Q: The target is a cupin from Pseudomonadota: MSTKALAYSQVSPEVIEKFSPPDTLVKGNPKQKVHSFYAANNANFRTGIWEGEVGAYRLEFPAGKHEFFVLKTGEVKVHSDDGSVVTISEGEACVLPGGFKGVFEITKYAAKHFVVLEQA

The starting binder is a nanobody, numbered sequentially along its chain: QVQLQESGGGLVQAGGSLRLSCAASGNKEDRKQMGWYRQAPGKEREFVAAILGGDSTLYADSVKGRFTISRDNAKNTVYLQMNSLKPEDTAVYYCASLVPRYWGQGTQVTVSS

Predicted structure:
Amino acid sequence: MSTKALAYSQVSPEVIEKFSPPDTLVKGNPKQKVHSFYAANNANFRTGIWEGEVGAYRLEFPAGKHEFFVLKTGEVKVHSDDGSVVTISEGEACVLPGGFKGVFEITKYAAKHFVVLEQA
Amino acid sequence: QVQLQESGGGLVQAGGSLRLSCAASGNKEDRKQMGWYRQAPGKEREFVAAILGGDSTLYADSVKGRFTISRDNAKNTVYLQMNSLKPEDTAVYYCASLVPRYWGQGTQVTVSS
């Protein structure tokens, strides 16, 4: 049982490199790195730092998956299937809500703090 | 199931223009997001342009400002207008649906210097 605050500077995160499934790729094949700092509730709540190379891939969240992120460096564009496009710059926050469908475009090598919640 | 048929390829001098067409048939939900890719001899297939929901667009850096993707939903056709063509644009150009992924047969574009 952990009952204390965990500063990221005090954690040696597990780092996982990954690529999106080939059939989701739109532009390039950007390598992603996930620095996993915290996970709870059978990994249904997790936080960390994500990095991604320039490219674009499709994202589809189940209704119970939500992501909050703050962009640390770089630039991303989020293309929602409804046709809206938002550009997220360094220091800006974004929510990818449950049921989100669209394209995540990385226009400059990017890093983000993220929090993911998954609910059944 | 989606079926895709490209047309409009050919031989053109550097600096010239071509317009490629992609006639699409099949399930409408499967062809809402469309793209163009190309493959030059000895190279891997690379992204050129995509048109997404609400007609938002993405382009490879090498074609920005020269190529324009568009569509005519009444004709079920996606277009690639290619201007200011260069010899390095020479390739087989493929139309694709993105979700799910289906490919056309390809059309040759050759740009002579």
């Amino acid at each position: 049982m952990s009952t204390k605050a965990l500063a990221y500077s005090q954690v040696s995160p597990e780092v996982i490199e990954k690529f999106s499934p080939p059939d989701t790729l739109v532009k390039g094949n950007p390598k992603q790195k996930v620095h996993s700092f915290y996970a709870a509730n059978n990994a249904n709540f997790r936080t960390g730092i994500w990095e991604g190379e320039v490219g674009a891939y499709r994202l589809e969240f189940p209704a119970g998956k939500h992501e909050f992120f703050v962009l640390k460096t770089g630039e991303v564009k989020v293309h929602s299937d409804d046709g809206s496009v938002v550009t997220i710059s360094e220091g800006e926050a974004c929510v990818l809500p449950g049921g989100f469908k669209g394209v995540f475009e990385i226009t400059k090598y990017a890093a983000k703090h993220f929090v993911v919640l998954e609910q059944a | 199931q989606v079926q895709l048929q490209e047309s409009g390829g050919g031989l053109v001098q550097a600096g010239g223009s071509l317009r490629l067409s992609c006639a699409a048939s099949g399930n409408k939900e499967d062809r809402k997001q469309m793209g163009w890719y190309r493959q030059a001899p000895g190279k891997e297939r690379e992204f050129v342009a995509a048109i997404l929901g609400g007609d938002s667009t993405l382009y490879a850096d090498s074609v920005k400002g020269r190529f324009t993707i568009s569509r005519d939903n009444a004709k079920n056709t996606v277009y690639l207008q290619m201007n200011s063509l260069k010899p390095e644009d020479t390739a087989v150009y493929y139309c694709a649906s993105l979700v799910p992924r289906y490919w056309g047969q390809g059309t040759q574009v050759t740009v002579s210097s």

Where do they meet?

A: On strands of the cupin and a stretch around its L25, V26 and K27. Binder Q33 hydrogen-bonds to target R58 and D81, and binder V99 rests against R58. Binder L52 lies against target H79 and V103, and binder L58 against E105. Binder Y37, F47, Y59, D61, L98 and R101 hold the target's L25 to K27 loop. All structures and outcomes here are computed, not measured in an assay.

Q: Does T57G, in the binder's CDR2, damage binding?

A: It does; predicted binding suffers. Threonine only grazes target H79, and glycine makes no lasting contact. So little is lost directly that added backbone flexibility may be the cause.

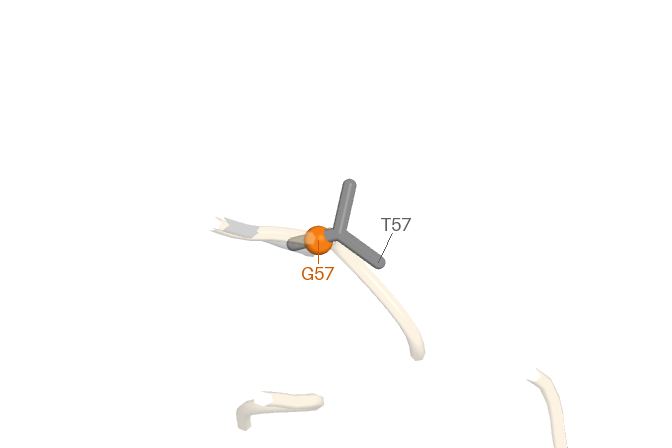
T57G, with no target residue near enough to draw; close-ups show old side chains in gray, new ones in orange and target residues in blue. Here and below, any dashes link polar atoms that lie close in one sampled model; a bond that most other predictions lack is treated as absent in the text.

Q: What's the likely effect of S56P with L58Q, both in CDR2?

A: Likely a large loss in binding, with no reliable pose. Serine had brushed target H79, G83 and V85, and leucine had rested on E105. Proline may strain the backbone, or glutamine may be too polar; the pair doesn't separate them.

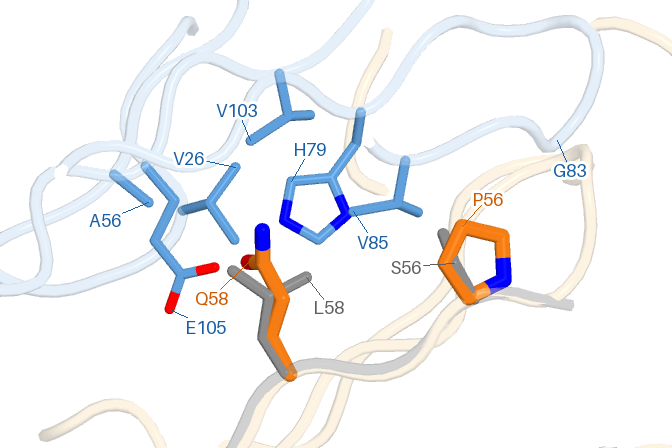
S56P and L58Q overlaid on the earlier pose, near target H79, V85 and E105.

Q: Does L52F with G54V, in CDR2, compromise binding relative to the running best?

A: Yes, it is predicted to. Phenylalanine keeps leucine's contacts with target H79 and V103. Valine, replacing a glycine that hardly engages, meets target D82 and makes a backbone hydrogen bond with D81. But binder Y59 and D61 lose their bonds to target K27, and binder Q33 its bond to D81, which probably outweighs the gains.

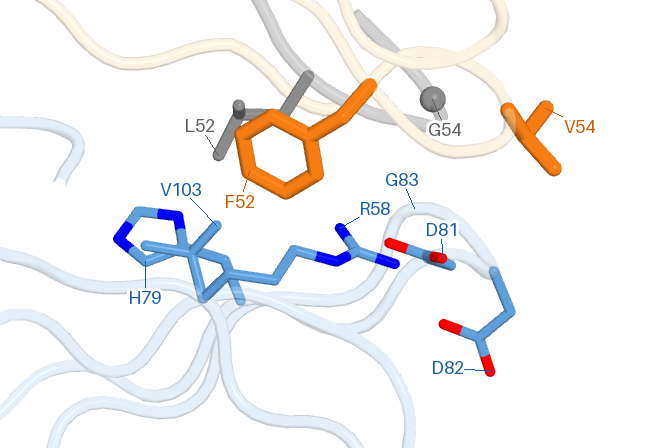
L52F and G54V near target H79, D81, D82 and V103.

Q: Can S56Y with T57S be regarded as beneficial?

A: No, it is predicted to be inconsequential. Tyrosine hydrogen-bonds to target K77 and lies against H79 and V85, while serine at 57 gives up a faint touch on H79. The extra contacts bring no net gain.

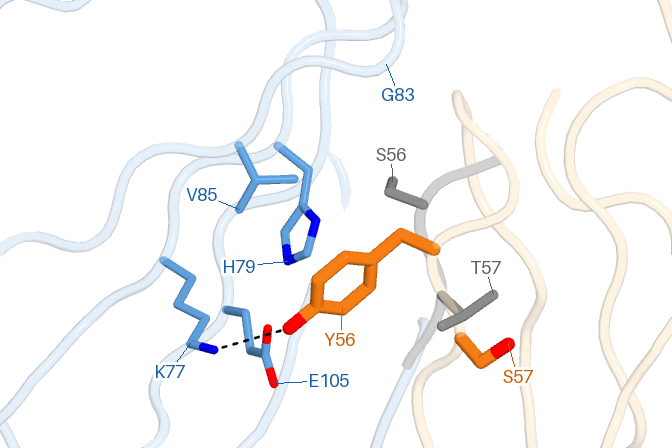
S56Y and T57S near target K77, H79 and V85.

Q: If Q33M in CDR1 and S56I were the only differences from the running best, would binding remain the same?

A: Yes, about the same in the prediction. Methionine trades glutamine's hydrogen bonds for packing against target D81 and V103, and isoleucine settles on H79 and V85. The pose shifts: binder K32 reaches target D82, but binder L52 leaves V103 and binder Y59 loses its bond to K27. Gains and losses may cancel.

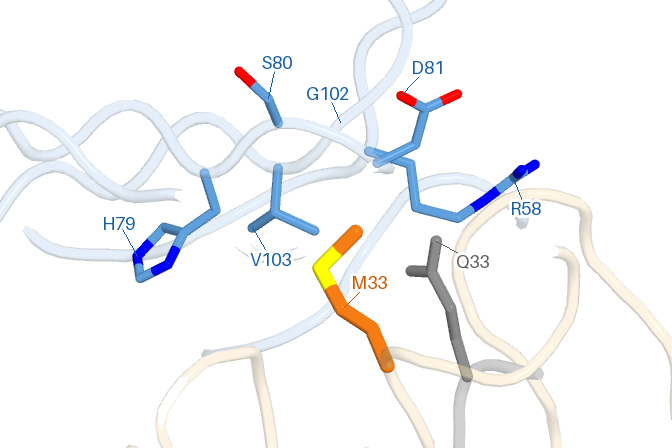
Q33M near target R58, D81 and V103.

Q: Is the L58Y version a better binder than the running best?

A: No, it is predicted to be far poorer, and no dependable pose emerges. Leucine had packed against target E105, in a space that may not accommodate a rigid aromatic ring.

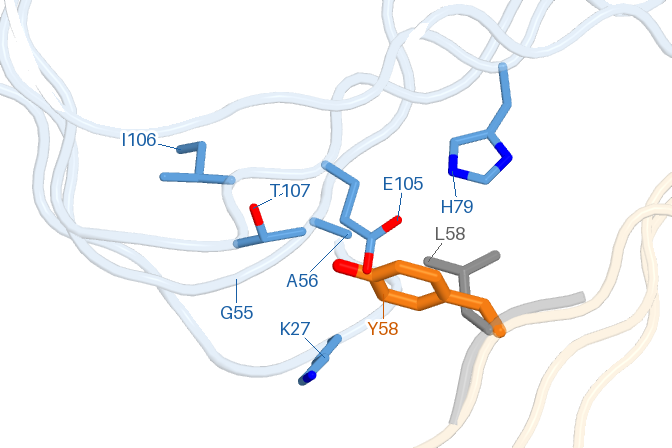
L58Y overlaid on the earlier pose, near target K27, A56, H79 and E105.

Q: Assess whether L52N with L58E damages binding.

A: It does; predicted binding suffers badly, and the binder cannot be placed with confidence. Both leucines give way to polar side chains, probably spoiling their packing on target H79, V103 and E105. The new glutamate might also repel E105.

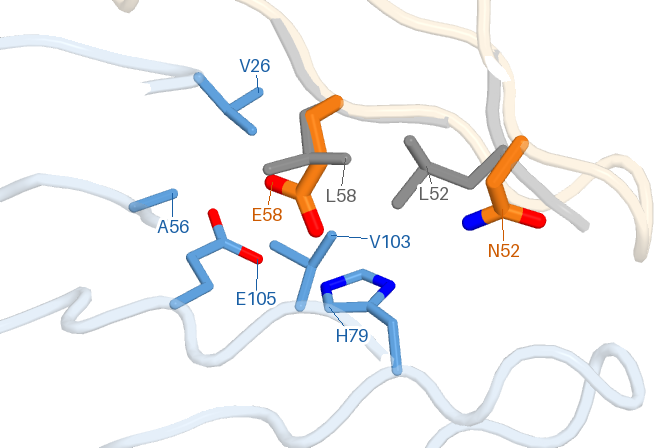
L52N and L58E overlaid on the earlier pose, near target H79, V103 and E105.

Q: What's the likely effect of L52R with S56T?

A: Likely a large loss, without a trustworthy pose. Threonine is a modest change near target H79, whereas arginine puts a long, charged chain where leucine met H79 and V103. Arginine is the likelier cause, though it isn't isolated.

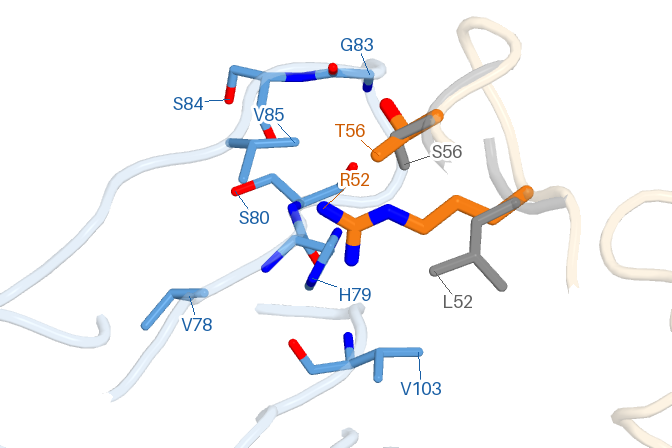
L52R and S56T overlaid on the earlier pose, near target H79, V85 and V103.

Q: Does L52Y compromise binding?

A: Yes, severely in the prediction, which finds no convincing pose. Tyrosine may be too bulky for leucine's place against target H79 and V103.

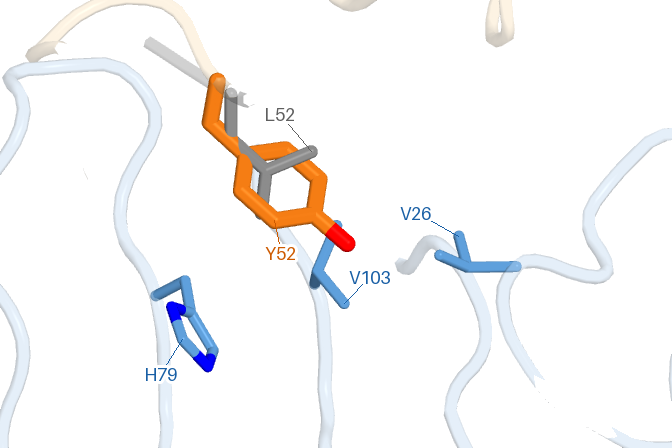
L52Y overlaid on the earlier pose, near target V26, H79 and V103.

Q: Can L58P with Y59H, in CDR2, be regarded as beneficial?

A: No, it is predicted to be highly detrimental, leaving the pose uncertain. Leucine had met target E105, and tyrosine's backbone had bonded to K27. Proline could disturb both by distorting the backbone, but histidine's share is unknown.

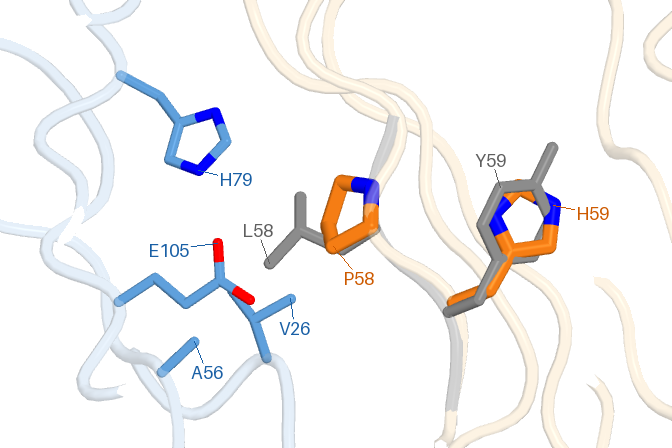
L58P and Y59H overlaid on the earlier pose, near target V26, H79 and E105.

Q: If L52F were the only difference, would binding remain the same?

A: No, it is expected to decrease sharply, with no reliable pose. The ring seems to suit target H79 and V103 less well than leucine does. It kept those contacts alongside G54V, so that valine may have partly compensated.

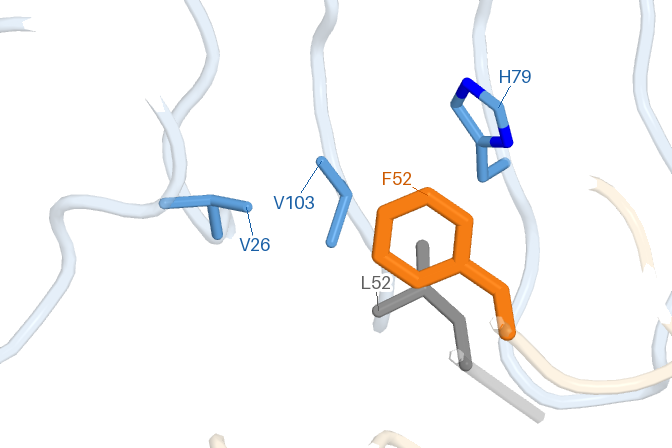
L52F near target V26, H79 and V103.

Q: Is Q33M alone a better binder than the running best?

A: Yes, it is predicted to be better, and becomes the running best. Glutamine's hydrogen bonds to target R58 and D81 give way to packing on R58 and V103. A flexible, nonpolar chain plausibly suits valine and arginine's hydrocarbon stem. S56I apparently masked this benefit earlier.

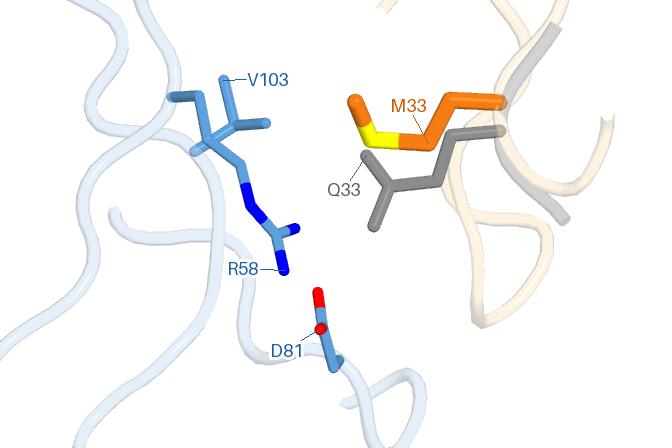
Q33M near target R58, D81 and V103.

Q: Does M33E with T57Y damage binding?

A: It does; predicted binding suffers. Glutamate forms a salt bridge with target R58, but sits near the negative D81 and gives up methionine's packing on V103, probably a poor trade. Tyrosine only skims target H79, as threonine did, and binder Y59 loses its bond to K27.

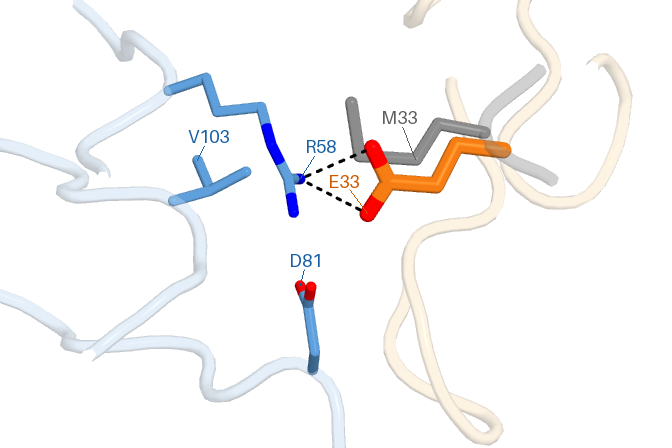
M33E near target R58, D81 and V103.

Q: What's the likely effect of L52S?

A: Likely a large loss, again without a credible pose. Serine is probably too small and polar to cover target H79 and V103. Since aromatic rings also fare badly, shape seems to matter as well as nonpolar character.

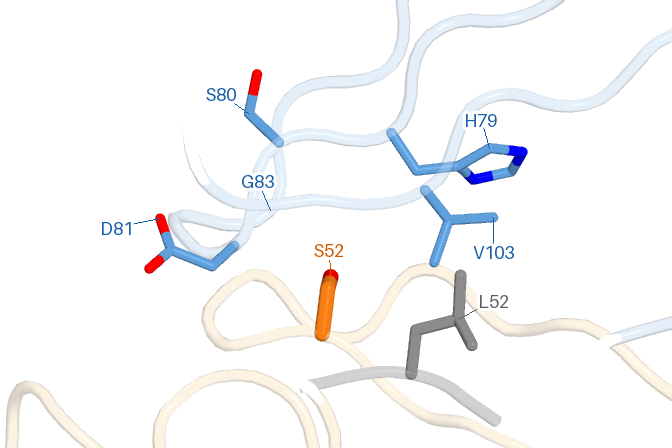
L52S near target H79, D81 and V103.

Q: Does M33Q with Y59E compromise binding?

A: Yes, the prediction says it does. Restored glutamine makes only glancing contact with target R58 and D81, in place of methionine's packing. Glutamate at 59 loses the backbone bond to target K27 and forms no salt bridge with it, despite their opposite charges.

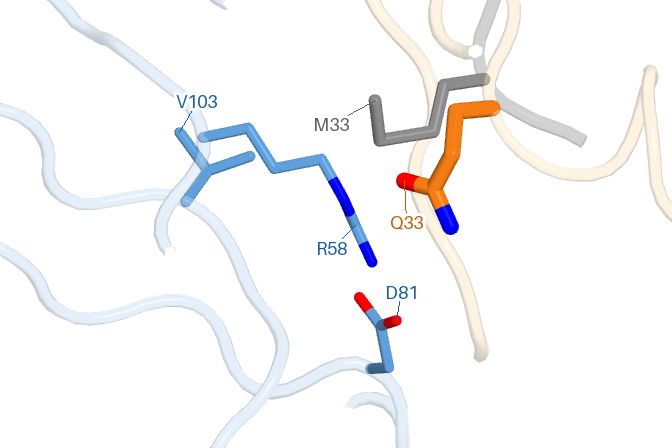
M33Q near target R58, D81 and V103.

Q: Can Y59F with V99Y, in CDR2 and CDR3, be regarded as beneficial?

A: Yes, it is predicted to be, and both edits join Q33M in the running best. Phenylalanine keeps the backbone bond to target K27, which needs no side-chain hydroxyl. Where valine met only target R58, tyrosine also reaches D23 and T24. That broader coverage probably helps, though neither edit appears alone.

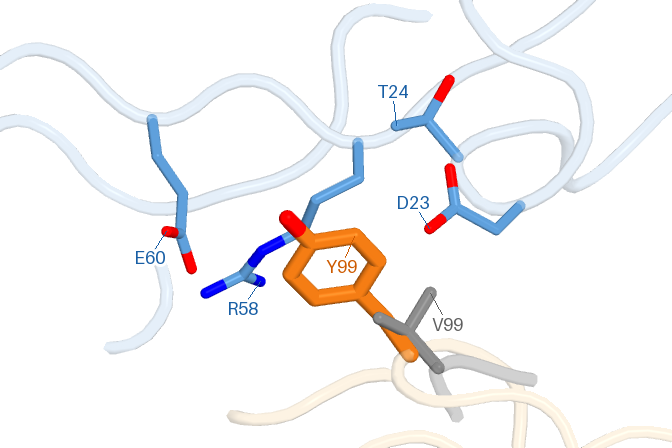
V99Y near target D23, T24, R58 and E60.

Q: If K32R in CDR1 and G53N in CDR2 were the only differences, would binding remain the same?

A: No, it is expected to increase, so both carry forward. Asparagine packs against and hydrogen-bonds to target D81, which glycine scarcely reached, and binder Y99 now also meets target E60. Lysine had no stable contact, and arginine sits near the similarly charged target R58. The contacts point toward asparagine, without isolating it.

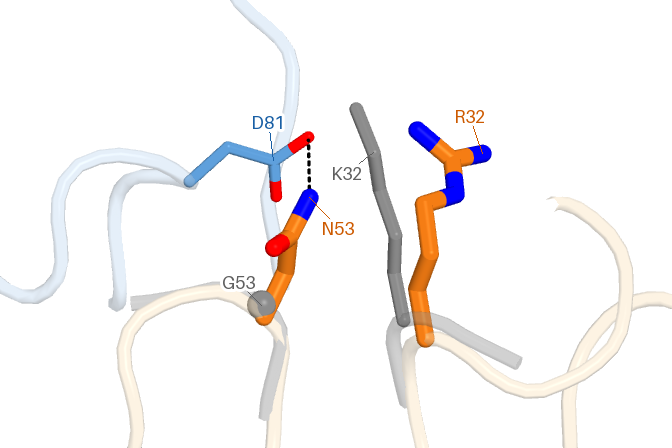
K32R and G53N, with target D81.

Q: Is the version with S56G and Y99R a better binder than the running best?

A: No, it is predicted to be far poorer. Glycine removes the hydrogen bond that serine now makes to target H79. Arginine forms a salt bridge with target E60, but presses against the positive R58 and loses tyrosine's contacts with D23 and T24. Binder M33 also leaves target V103, and binder L58 leaves V26. Either edit could contribute.

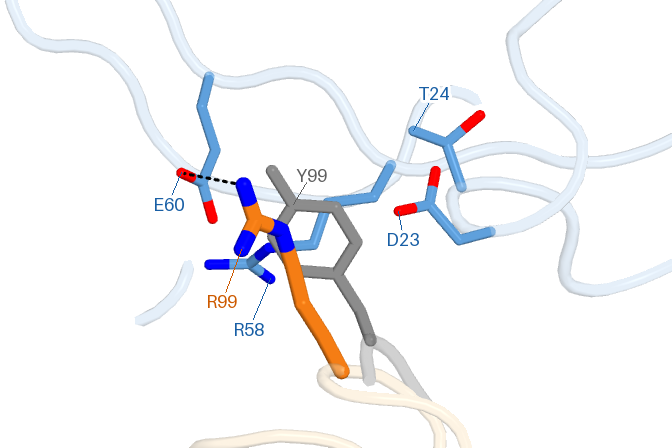
Y99R near target D23, T24, R58 and E60.

Q: Assess whether M33S damages binding.

A: It does; predicted binding suffers. Serine makes no persistent contact, apparently being too short to reach target R58 and V103. Binder Y99 also loses target E60, and binder K64 comes near the positive target K27.

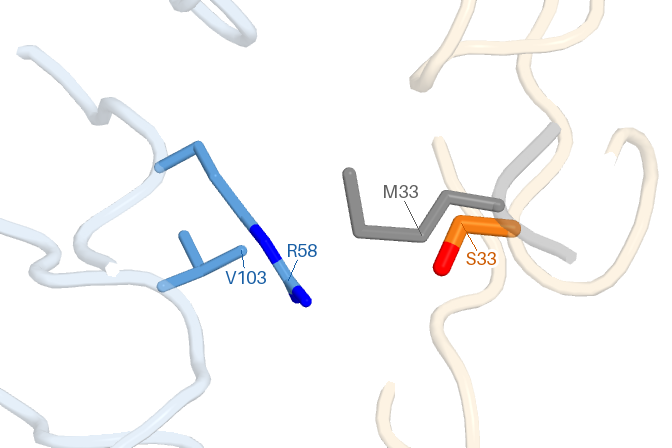
M33S near target R58 and V103.

Q: Which design is best overall?

A: The one carrying K32R, Q33M, G53N, Y59F and V99Y, predicted to bind far better than the start, with a confidently modelled interface.

Its sequence is: QVQLQESGGGLVQAGGSLRLSCAASGNKEDRRMMGWYRQAPGKEREFVAAILNGDSTLFADSVKGRFTISRDNAKNTVYLQMNSLKPEDTAVYYCASLYPRYWGQGTQVTVSS

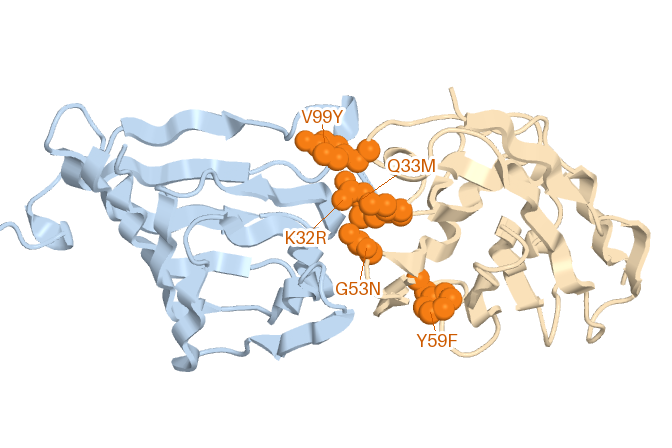
The whole final complex, with the target pale blue, the binder pale orange and side chains that differ from the start as orange spheres.

Q: What does this target want from a binder?

A: The predictions favor leucine at binder 52, against target H79 and V103, and at binder 58, against V26 and E105. Every design replacing either fares worse, usually far worse, although several carry a second edit. At binder 33 they favor methionine's long, nonpolar chain across target R58 and V103 over shorter or polar alternatives.

With less certainty, because these edits come in pairs, they favor tyrosine at binder 99, spread over target D23, T24, R58 and E60, and asparagine at binder 53, bonded to D81. Binder 56 seems to accept larger side chains.

They also favor preserving the hold on the target's L25 to K27 loop: hydrogen bonds from binder Y37, R101 and the backbone of an aromatic residue at 59, packing from F47 and L98, and the salt bridge from D61.

They disfavor glycine at binder 57, the designs with proline in CDR2, and trading packing for charge. Target R58 lies near the acidic D81 and E60, so a charged side chain that attracts one residue can repel its neighbor.